# Reading a nanobody interface on an S24 family peptidase

The target is an S24 family peptidase from Moraxellaceae, possibly a single domain of it: MSMLVKNLEFLMYKKHVSANQLQELTGVAQSTTTRILKGDTVNPRDDVLQKYADYFGYTVAQLRYDDIENGVKVSDIVGVDNVVVGQVETDIQIPIYATYFCCGDGNDADFEEIKGYRGFSPDFFKTRNIKPDNFKLVCATNDSMSPHIEDGDEVGIDVSDKQIKDGEVYAILLDGAKMFKQIFFEGGGKLRLHSFNPNYDDKILTTDTADSLIVVGRKVYRAG

The starting binder is a nanobody (VHH): QVQLVETGGGLVQPGGSLRLSCTASGFTIEDNHMNWVRQAPGKGLEWLSGILSDGGETYYADSVKGRFTISRDNAKNTLYLQMNSLQPDDTAVYFCAKSNYGFFPTNPRNPNIIWGQGTQVTVSS

The predicted pose of the binder on its target:
Amino acid sequence: MSMLVKNLEFLMYKKHVSANQLQELTGVAQSTTTRILKGDTVNPRDDVLQKYADYFGYTVAQLRYDDIENGVKVSDIVGVDNVVVGQVETDIQIPIYATYFCCGDGNDADFEEIKGYRGFSPDFFKTRNIKPDNFKLVCATNDSMSPHIEDGDEVGIDVSDKQIKDGEVYAILLDGAKMFKQIFFEGGGKLRLHSFNPNYDDKILTTDTADSLIVVGRKVYRAG
Amino acid sequence: QVQLVETGGGLVQPGGSLRLSCTASGFTIEDNHMNWVRQAPGKGLEWLSGILSDGGETYYADSVKGRFTISRDNAKNTLYLQMNSLQPDDTAVYFCAKSNYGFFPTNPRNPNIIWGQGTQVTVSS
């Protein structure tokens, strides 16, 4: 999957727009968007990409090369000036956990079963304003967020960021079951929990039923 | 030290108005989802209204929509509830609350909710 396809899929899911709706919003034909997403169009022209860029609020270069989902810019990897003192100073080693569950005091999750480690530069955390101690990596374990989170993907969670923002993706516990959901505010004090996989129905929580929800943190990273 | 202190409760006649205030310390109201909740005598908690951190969008329960208005003064770090057309059924202890979920779940034991001490509102002829 090219970075362009990854970015377009992410932005379309984040804004909740289909290829058909995107035609009306950007002027790019639905068939053109479908061919790009399938990988049939390997190197789309800049004039086509500019239409997406204008709508989503990015540059063509960002769409092509940045990892927008994970917030990794080309400038973060390749210095944009001649001061690439280019040493990855000691990477911060982050455990990859197999699972998490509600901690006994009910405010946080416990992460268990370290499967490995992944190194991140200090700049990864600095540019996201995340303390490394608050960044937790877990393996995804089901297909409800497919194709954007596949089973076995490594997903990074900022556990300090538990305040729900409309349209963001969170790691949650619902009746003790761990999952990732895109969360939307609905009127009347309702929350809509959305799966990226269209085979799964949205779940509506009301002020009466939201007690079973524990927000573990906001998804801020995916690799897989 | 995170703390919420409600003021402005009291006795009012039916049809009257009150404005409740909730002053926060230890955190910034603007950066948080804030709510008003009440508990009538012998009853459970009832969520009334919320104001979201992002953009200040407001939400109301059907029971108070059109009569109550939530607002905030970010410079004073204070949340308000303007209550109009009060009726005896509005008699309750009124609480402000900070919630991560945007809205207040009705479980008073939810550890993700920071509560104020409450202020009594009595509507009586």

Numbering is sequential along each chain and follows no antibody scheme. The site on the target includes a loop at Lys162 to Ile164, two strands and their turn from Phe185 to Leu191, a stretch from Thr206 to Val215 with helical Ala210 and Asp211, and a loop at Gly106 and Asn107. The nanobody meets it with its three binding loops, CDR1 to CDR3, and framework residue Trp47.

Every structure and every effect on binding here is a computed prediction, with nothing measured. Each trial makes one mutation in the incumbent, the best design so far.

## CDR1 and CDR3 against the target's loops and helix

Binder His33, in CDR1, rests against target Gln163 and Phe185, and hydrogen-bonds to Gln163 and the backbone of Ile164. True or false: the His33Ser variant is predicted to bind less tightly than the incumbent?

True, and the starting design stays. The variant has no reliable pose, but serine is probably too short to supply both the packing and the bond to Ile164.

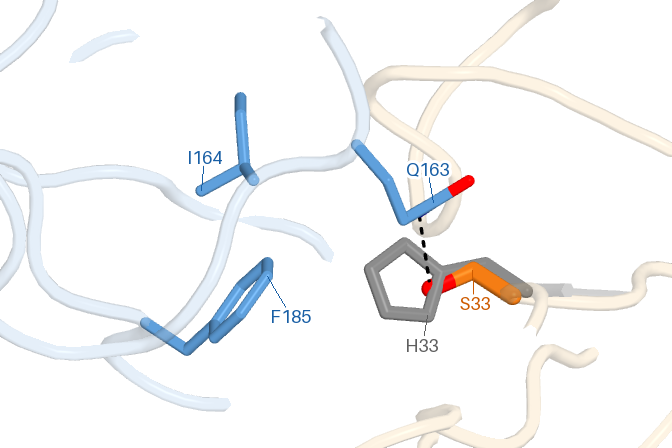
His33Ser, with the old side chain in gray, the new one in orange, and target Gln163, Ile164 and Phe185 in blue. These views use one predicted model apiece and draw its polar contacts as dashes; only those that persist from model to model count as bonds in the text.

Binder Pro111, in CDR3, lies against target Gly106 and Asn107. What would you expect Pro111Tyr to do to binding, if anything?

It is predicted to weaken binding greatly, and is dropped. The new contacts are uncertain. Tyrosine may be too bulky here, and it gives up proline's restraint on the backbone.

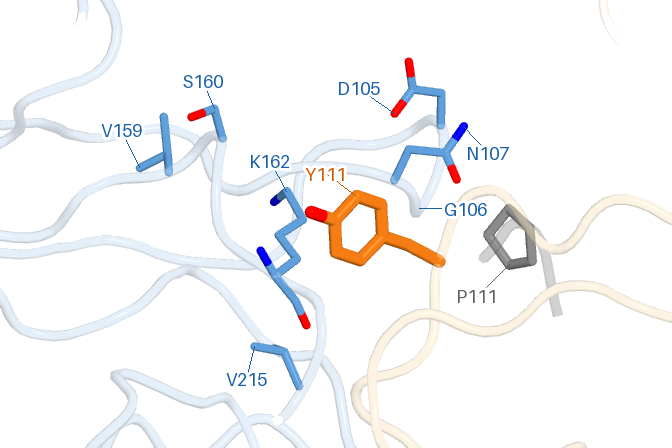
Pro111Tyr laid onto the earlier design's pose, with target residues including Gly106, Asn107 and Lys162.

Binder Pro105, also in CDR3, sits on target Ala210 and Asp211. What is your verdict on Pro105His: a help, a hindrance, or neither?

Neither, by the prediction, so proline stays. Histidine keeps both contacts and adds a hydrogen bond to Asp211, but binder Asn107 loses its packing and backbone hydrogen bond with that residue. Gain and loss plausibly cancel.

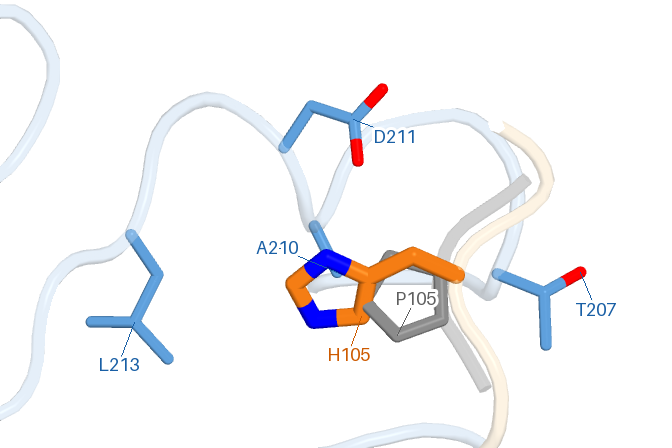
Pro105His with target Thr207, Ala210, Asp211 and Leu213.

## CDR1 and CDR2 around target Gln163 and Phe185

Binder Asp54, in CDR2, only grazes target Lys165. True or false: Asp54Tyr loosens the predicted binding?

True, and the incumbent holds. The variant cannot be placed with confidence, so the cause is unclear, though a large ring may fit poorly at this edge of the site.

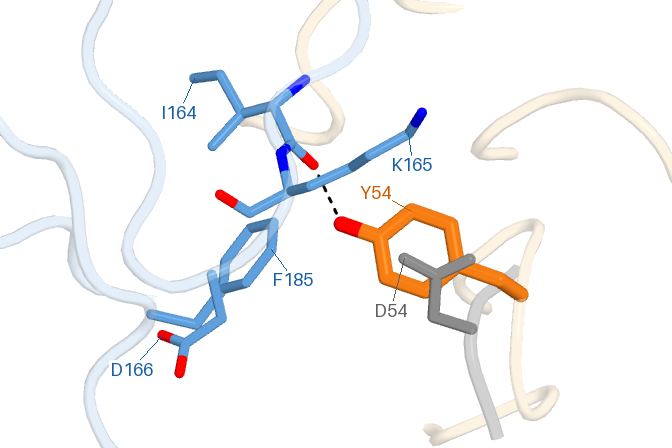
Asp54Tyr with target Ile164, Lys165, Asp166 and Phe185.

Binder Asp31, in CDR1, makes a backbone hydrogen bond to target Gln163. How would you expect binding to respond to Asp31Pro?

Predicted binding weakens, so aspartate remains. No dependable pose emerges. Proline restricts the main chain and lacks an amide hydrogen, so it may disturb even a contact that needs no side chain.

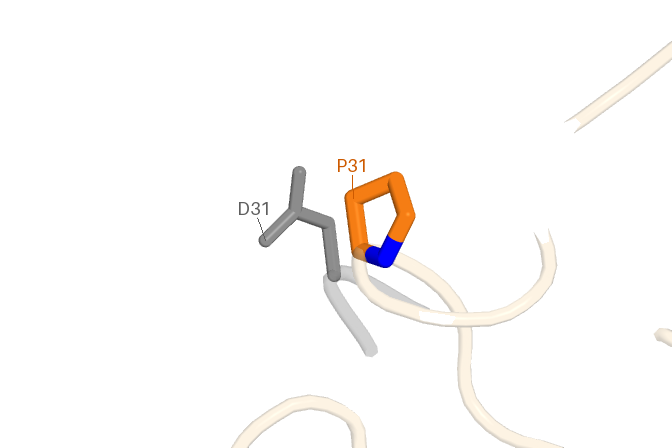
Asp31Pro, with no target residue close enough to be drawn.

Return to binder His33, with its hydrogen bonds to target Gln163 and Ile164 and its contact with Phe185. Would you call His33Phe a help, a hindrance, or neither?

A severe hindrance in the prediction, and histidine stays. The pose is unresolved, but phenylalanine offers a ring with no hydrogen-bonding atoms. Together with the serine result, this suggests that the position needs both histidine's size and its polarity.

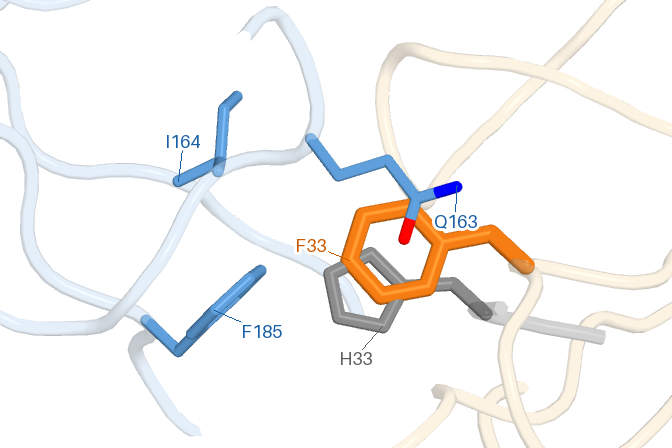
His33Phe with target Gln163, Ile164 and Phe185.

Binder Leu52, in CDR2, leans on target Phe185. True or false: the Leu52His variant is computed to bind less tightly than the incumbent?

True, by a wide margin, so leucine is kept. There is no trustworthy pose to inspect, but the nonpolar face of Phe185 probably suits a hydrocarbon partner better than a polar ring that must shed water.

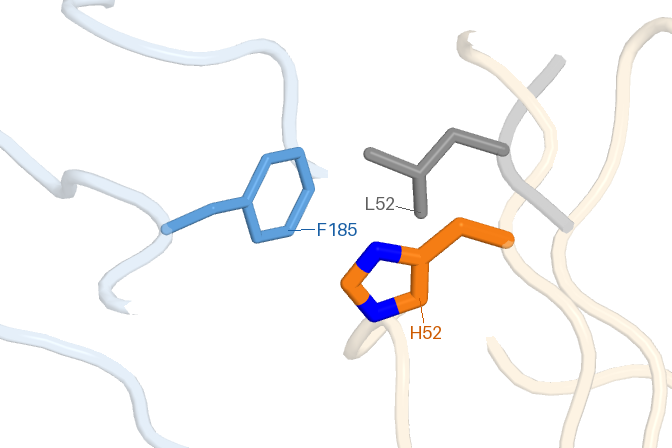
Leu52His with target Phe185.

## The target loops at Gly106 and Gln163

Consider again binder Pro111, resting on target Gly106 and Asn107. What effect, if any, would you expect from Pro111Glu?

Much weaker predicted binding, so proline is retained. The variant's placement is again uncertain. Since an aromatic and an acidic replacement both fare badly, proline's compact shape or its hold on the loop is probably what matters.

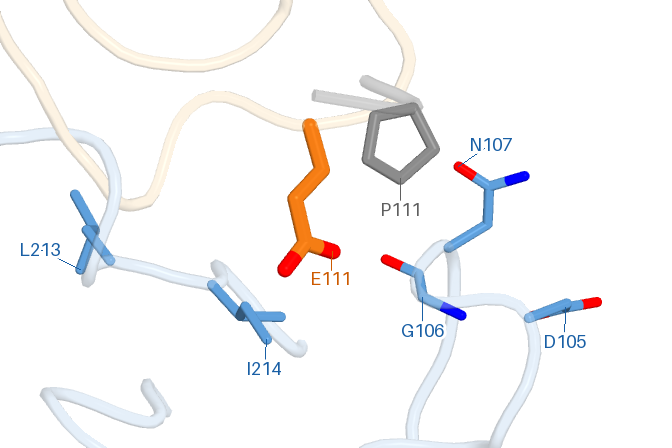
Pro111Glu laid onto the earlier design's pose, with target residues including Asp105, Gly106 and Asn107.

Binder Asn32, in CDR1, makes only glancing contact with target Gln163. Does Asn32His help, hinder, or do neither?

Neither, really: modelled binding is about the same, and asparagine stays. Histidine does form a hydrogen bond to Gln163, but that bond may merely replace one with water.

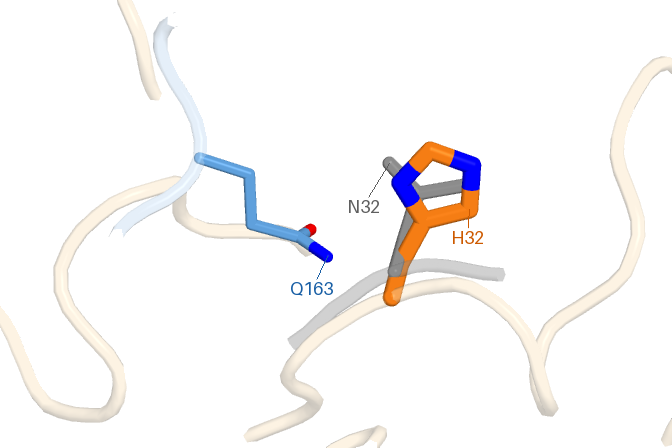
Asn32His with target Gln163.

## CDR3 along the target's strands and helix

Binder Tyr101 nestles against target Ile164, Leu213 and Val215, and hydrogen-bonds to the backbone of Leu213. True or false: Tyr101Leu lowers the predicted affinity?

False; it is roughly equal, and the incumbent stands. Leucine contacts target Leu191 and Leu213, while binder Asn100 gains packing against target Gln163. This rearranged packing may compensate for the lost hydrogen bond.

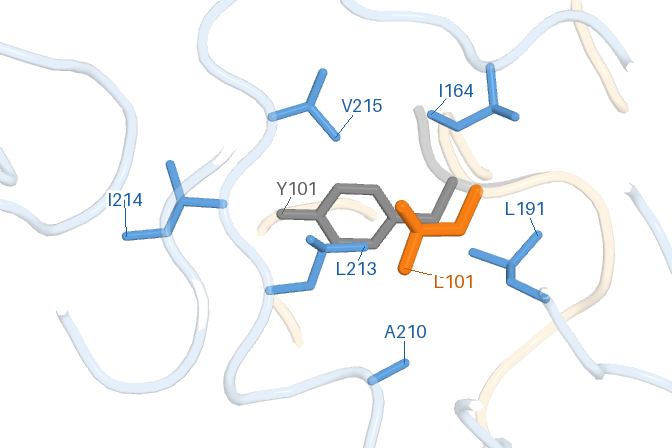
Tyr101Leu with target residues including Ile164, Leu191, Leu213 and Val215.

Binder Asn110 has no consistent contact with the target. What would you expect Asn110Lys to do to the strength of binding?

It is predicted to strengthen it, and the variant becomes the incumbent. Lysine brushes target Gly106, Asn107, Asp211, Leu213 and Ile214. Meanwhile binder Pro105 loses its packing on target Ala210 and Asp211, and binder Asn107 loses its backbone bond to Asp211. These contacts do not readily explain the gain, though a positive charge near Asp211 or a shift of the loop could contribute.

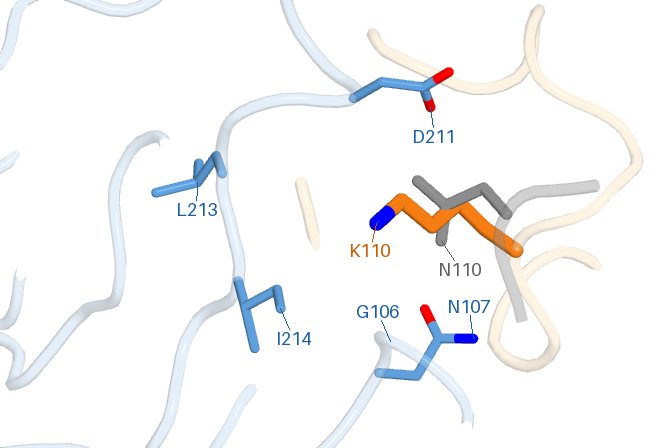
Asn110Lys with target Gly106, Asn107, Asp211, Leu213 and Ile214.

Binder Lys110 now lightly touches those same target residues. What is your verdict on Lys110Phe: help, hindrance, or neither?

Neither, as computed, so lysine is carried forward. Phenylalanine settles against target Ala210 and Asp211. An uncharged residue doing about as well argues against charge as the whole explanation, and reaching the target at all may be the shared advantage.

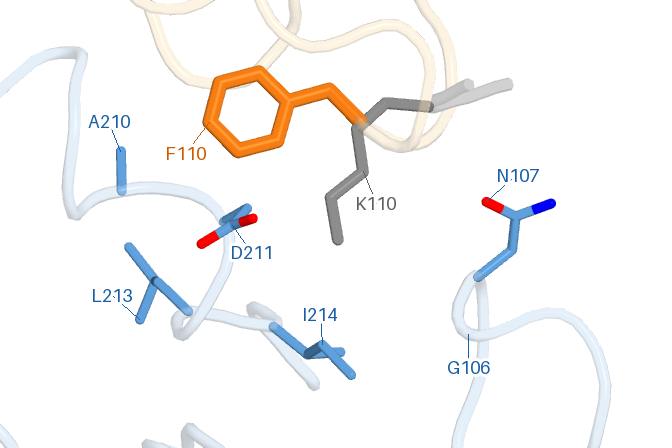
Lys110Phe with target residues including Asn107, Ala210 and Asp211.

In the incumbent, binder Phe103 presses against target Phe185 and Gly189. True or false: the Phe103Gly variant is predicted to bind less tightly?

True, far less tightly, and phenylalanine stays. No convincing pose is found. Removing the ring probably empties a central hydrophobic contact and also makes the loop more flexible.

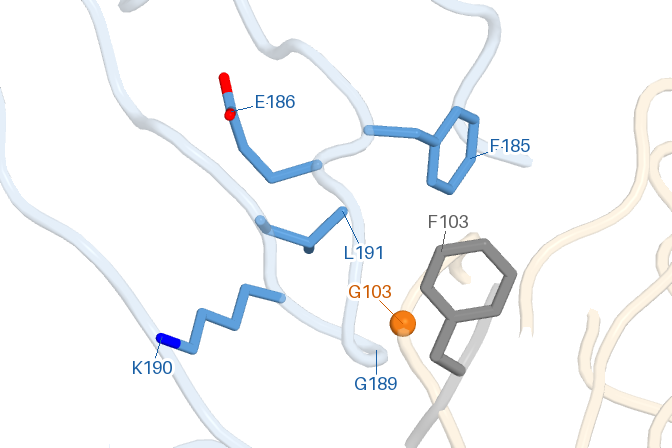
Phe103Gly laid onto the earlier design's pose, with target residues including Phe185, Gly189 and Leu191.

## CDR2 beside target Lys165

Binder Asp54 lies against target Lys165 in the current incumbent. What, if anything, would you expect Asp54Gly to do?

It strengthens predicted binding, and Gly54 joins Lys110 in the incumbent. Glycine makes no lasting contact with the target, so no new interaction accounts for the result. Since tyrosine was unfavorable here, one inference is that CDR2 benefits from less bulk or more backbone freedom.

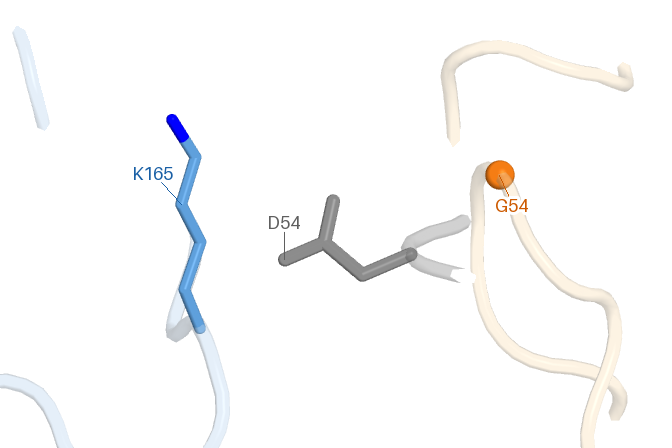
Asp54Gly with target Lys165.

## The middle of CDR3

Binder Tyr101 still contacts target Ile164, Leu213 and Val215, and its hydrogen bond now goes to the backbone of Val215. Is Tyr101Trp a help, a hindrance, or neither?

A predicted hindrance, so tyrosine remains. Tryptophan keeps those packing partners and adds target Ala210, but loses the hydrogen bond. Leucine did without such a bond at no evident cost, so the larger ring's fit is the likelier problem.

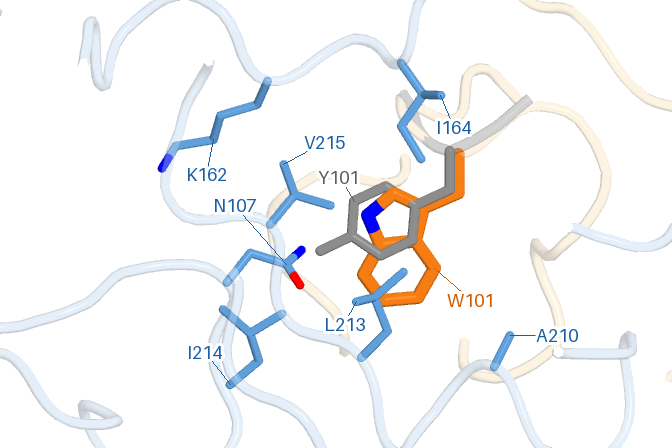
Tyr101Trp with target residues including Ile164, Ala210, Leu213 and Val215.

Binder Gly102 just skims target Phe185. True or false: Gly102Pro weakens the modelled binding?

True, and greatly, so glycine is kept. Proline actually packs against target Phe185 and Leu191, so the contacts alone do not explain the loss. The loop may need a backbone shape that glycine allows and proline forbids.

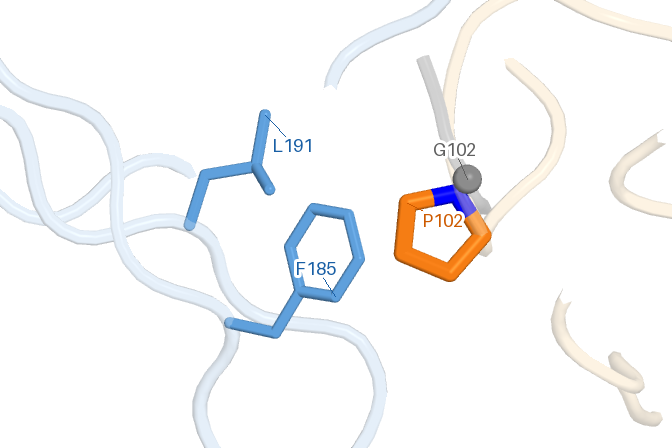
Gly102Pro with target Phe185 and Leu191.

Binder Phe104 scarcely reaches target Thr207. How would you expect Phe104Val to affect binding?

It is predicted to strengthen it, and this variant becomes the incumbent. Valine also scarcely reaches Thr207, but its neighbors change. Binder Thr106 gains a hydrogen bond to target Asp208, and binder Pro111 regains its packing on target Gly106. Packing is lost between binder Tyr101 and target Ile164, and between binder Lys110 and target Asp211. The benefit is probably indirect, with the smaller side chain letting CDR3 settle differently.

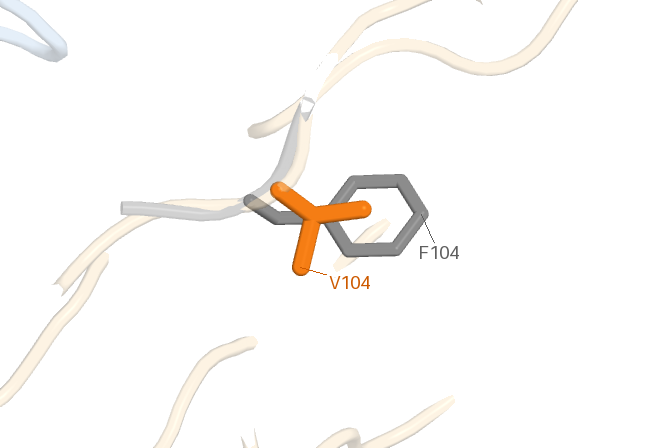
Phe104Val, with no target residue close enough to be drawn.

## The whole interface

The best design carries Asp54Gly, Phe104Val and Asn110Lys. It is predicted to bind far better than the starting nanobody, with moderate confidence in the modelled interface.

Its sequence is: QVQLVETGGGLVQPGGSLRLSCTASGFTIEDNHMNWVRQAPGKGLEWLSGILSGGGETYYADSVKGRFTISRDNAKNTLYLQMNSLQPDDTAVYFCAKSNYGFVPTNPRKPNIIWGQGTQVTVSS

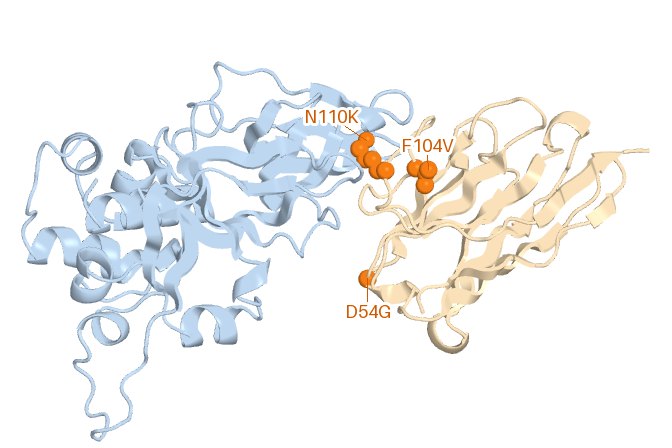
The final complex, with the target in pale blue, the binder in pale orange, and side chains that differ from the start as orange spheres.

What does this target want from a binder? Along target Lys162 to Ile164, the predictions favor hydrogen bonds, supplied by the backbones of binder Asp31 and Asn100 and by His33 with its polar ring. Nearby they favor nonpolar cover: binder Leu52 on target Phe185, and the aromatic ring of binder Phe103 across target Gly189 to Leu191. Binder Trp47 and Tyr59 cover the adjoining turn, though neither is tested. Binder position 101 accepts tyrosine or leucine against target Leu213.

Around this core, the predictions favor glycine at binder positions 54 and 102, proline at 111, and valine over phenylalanine at 104. Position 110 suits a side chain long enough to reach target Asp211, with which lysine forms a salt bridge in the final design.

They disfavor serine or phenylalanine at binder position 33, histidine at 52, tyrosine at 54, tryptophan at 101, proline at 31 or 102, and the loss of Phe103 or Pro111. An added contact alone is a poor guide: the predicted gains all come from positions that start with little or no contact, while the core residues are left in place.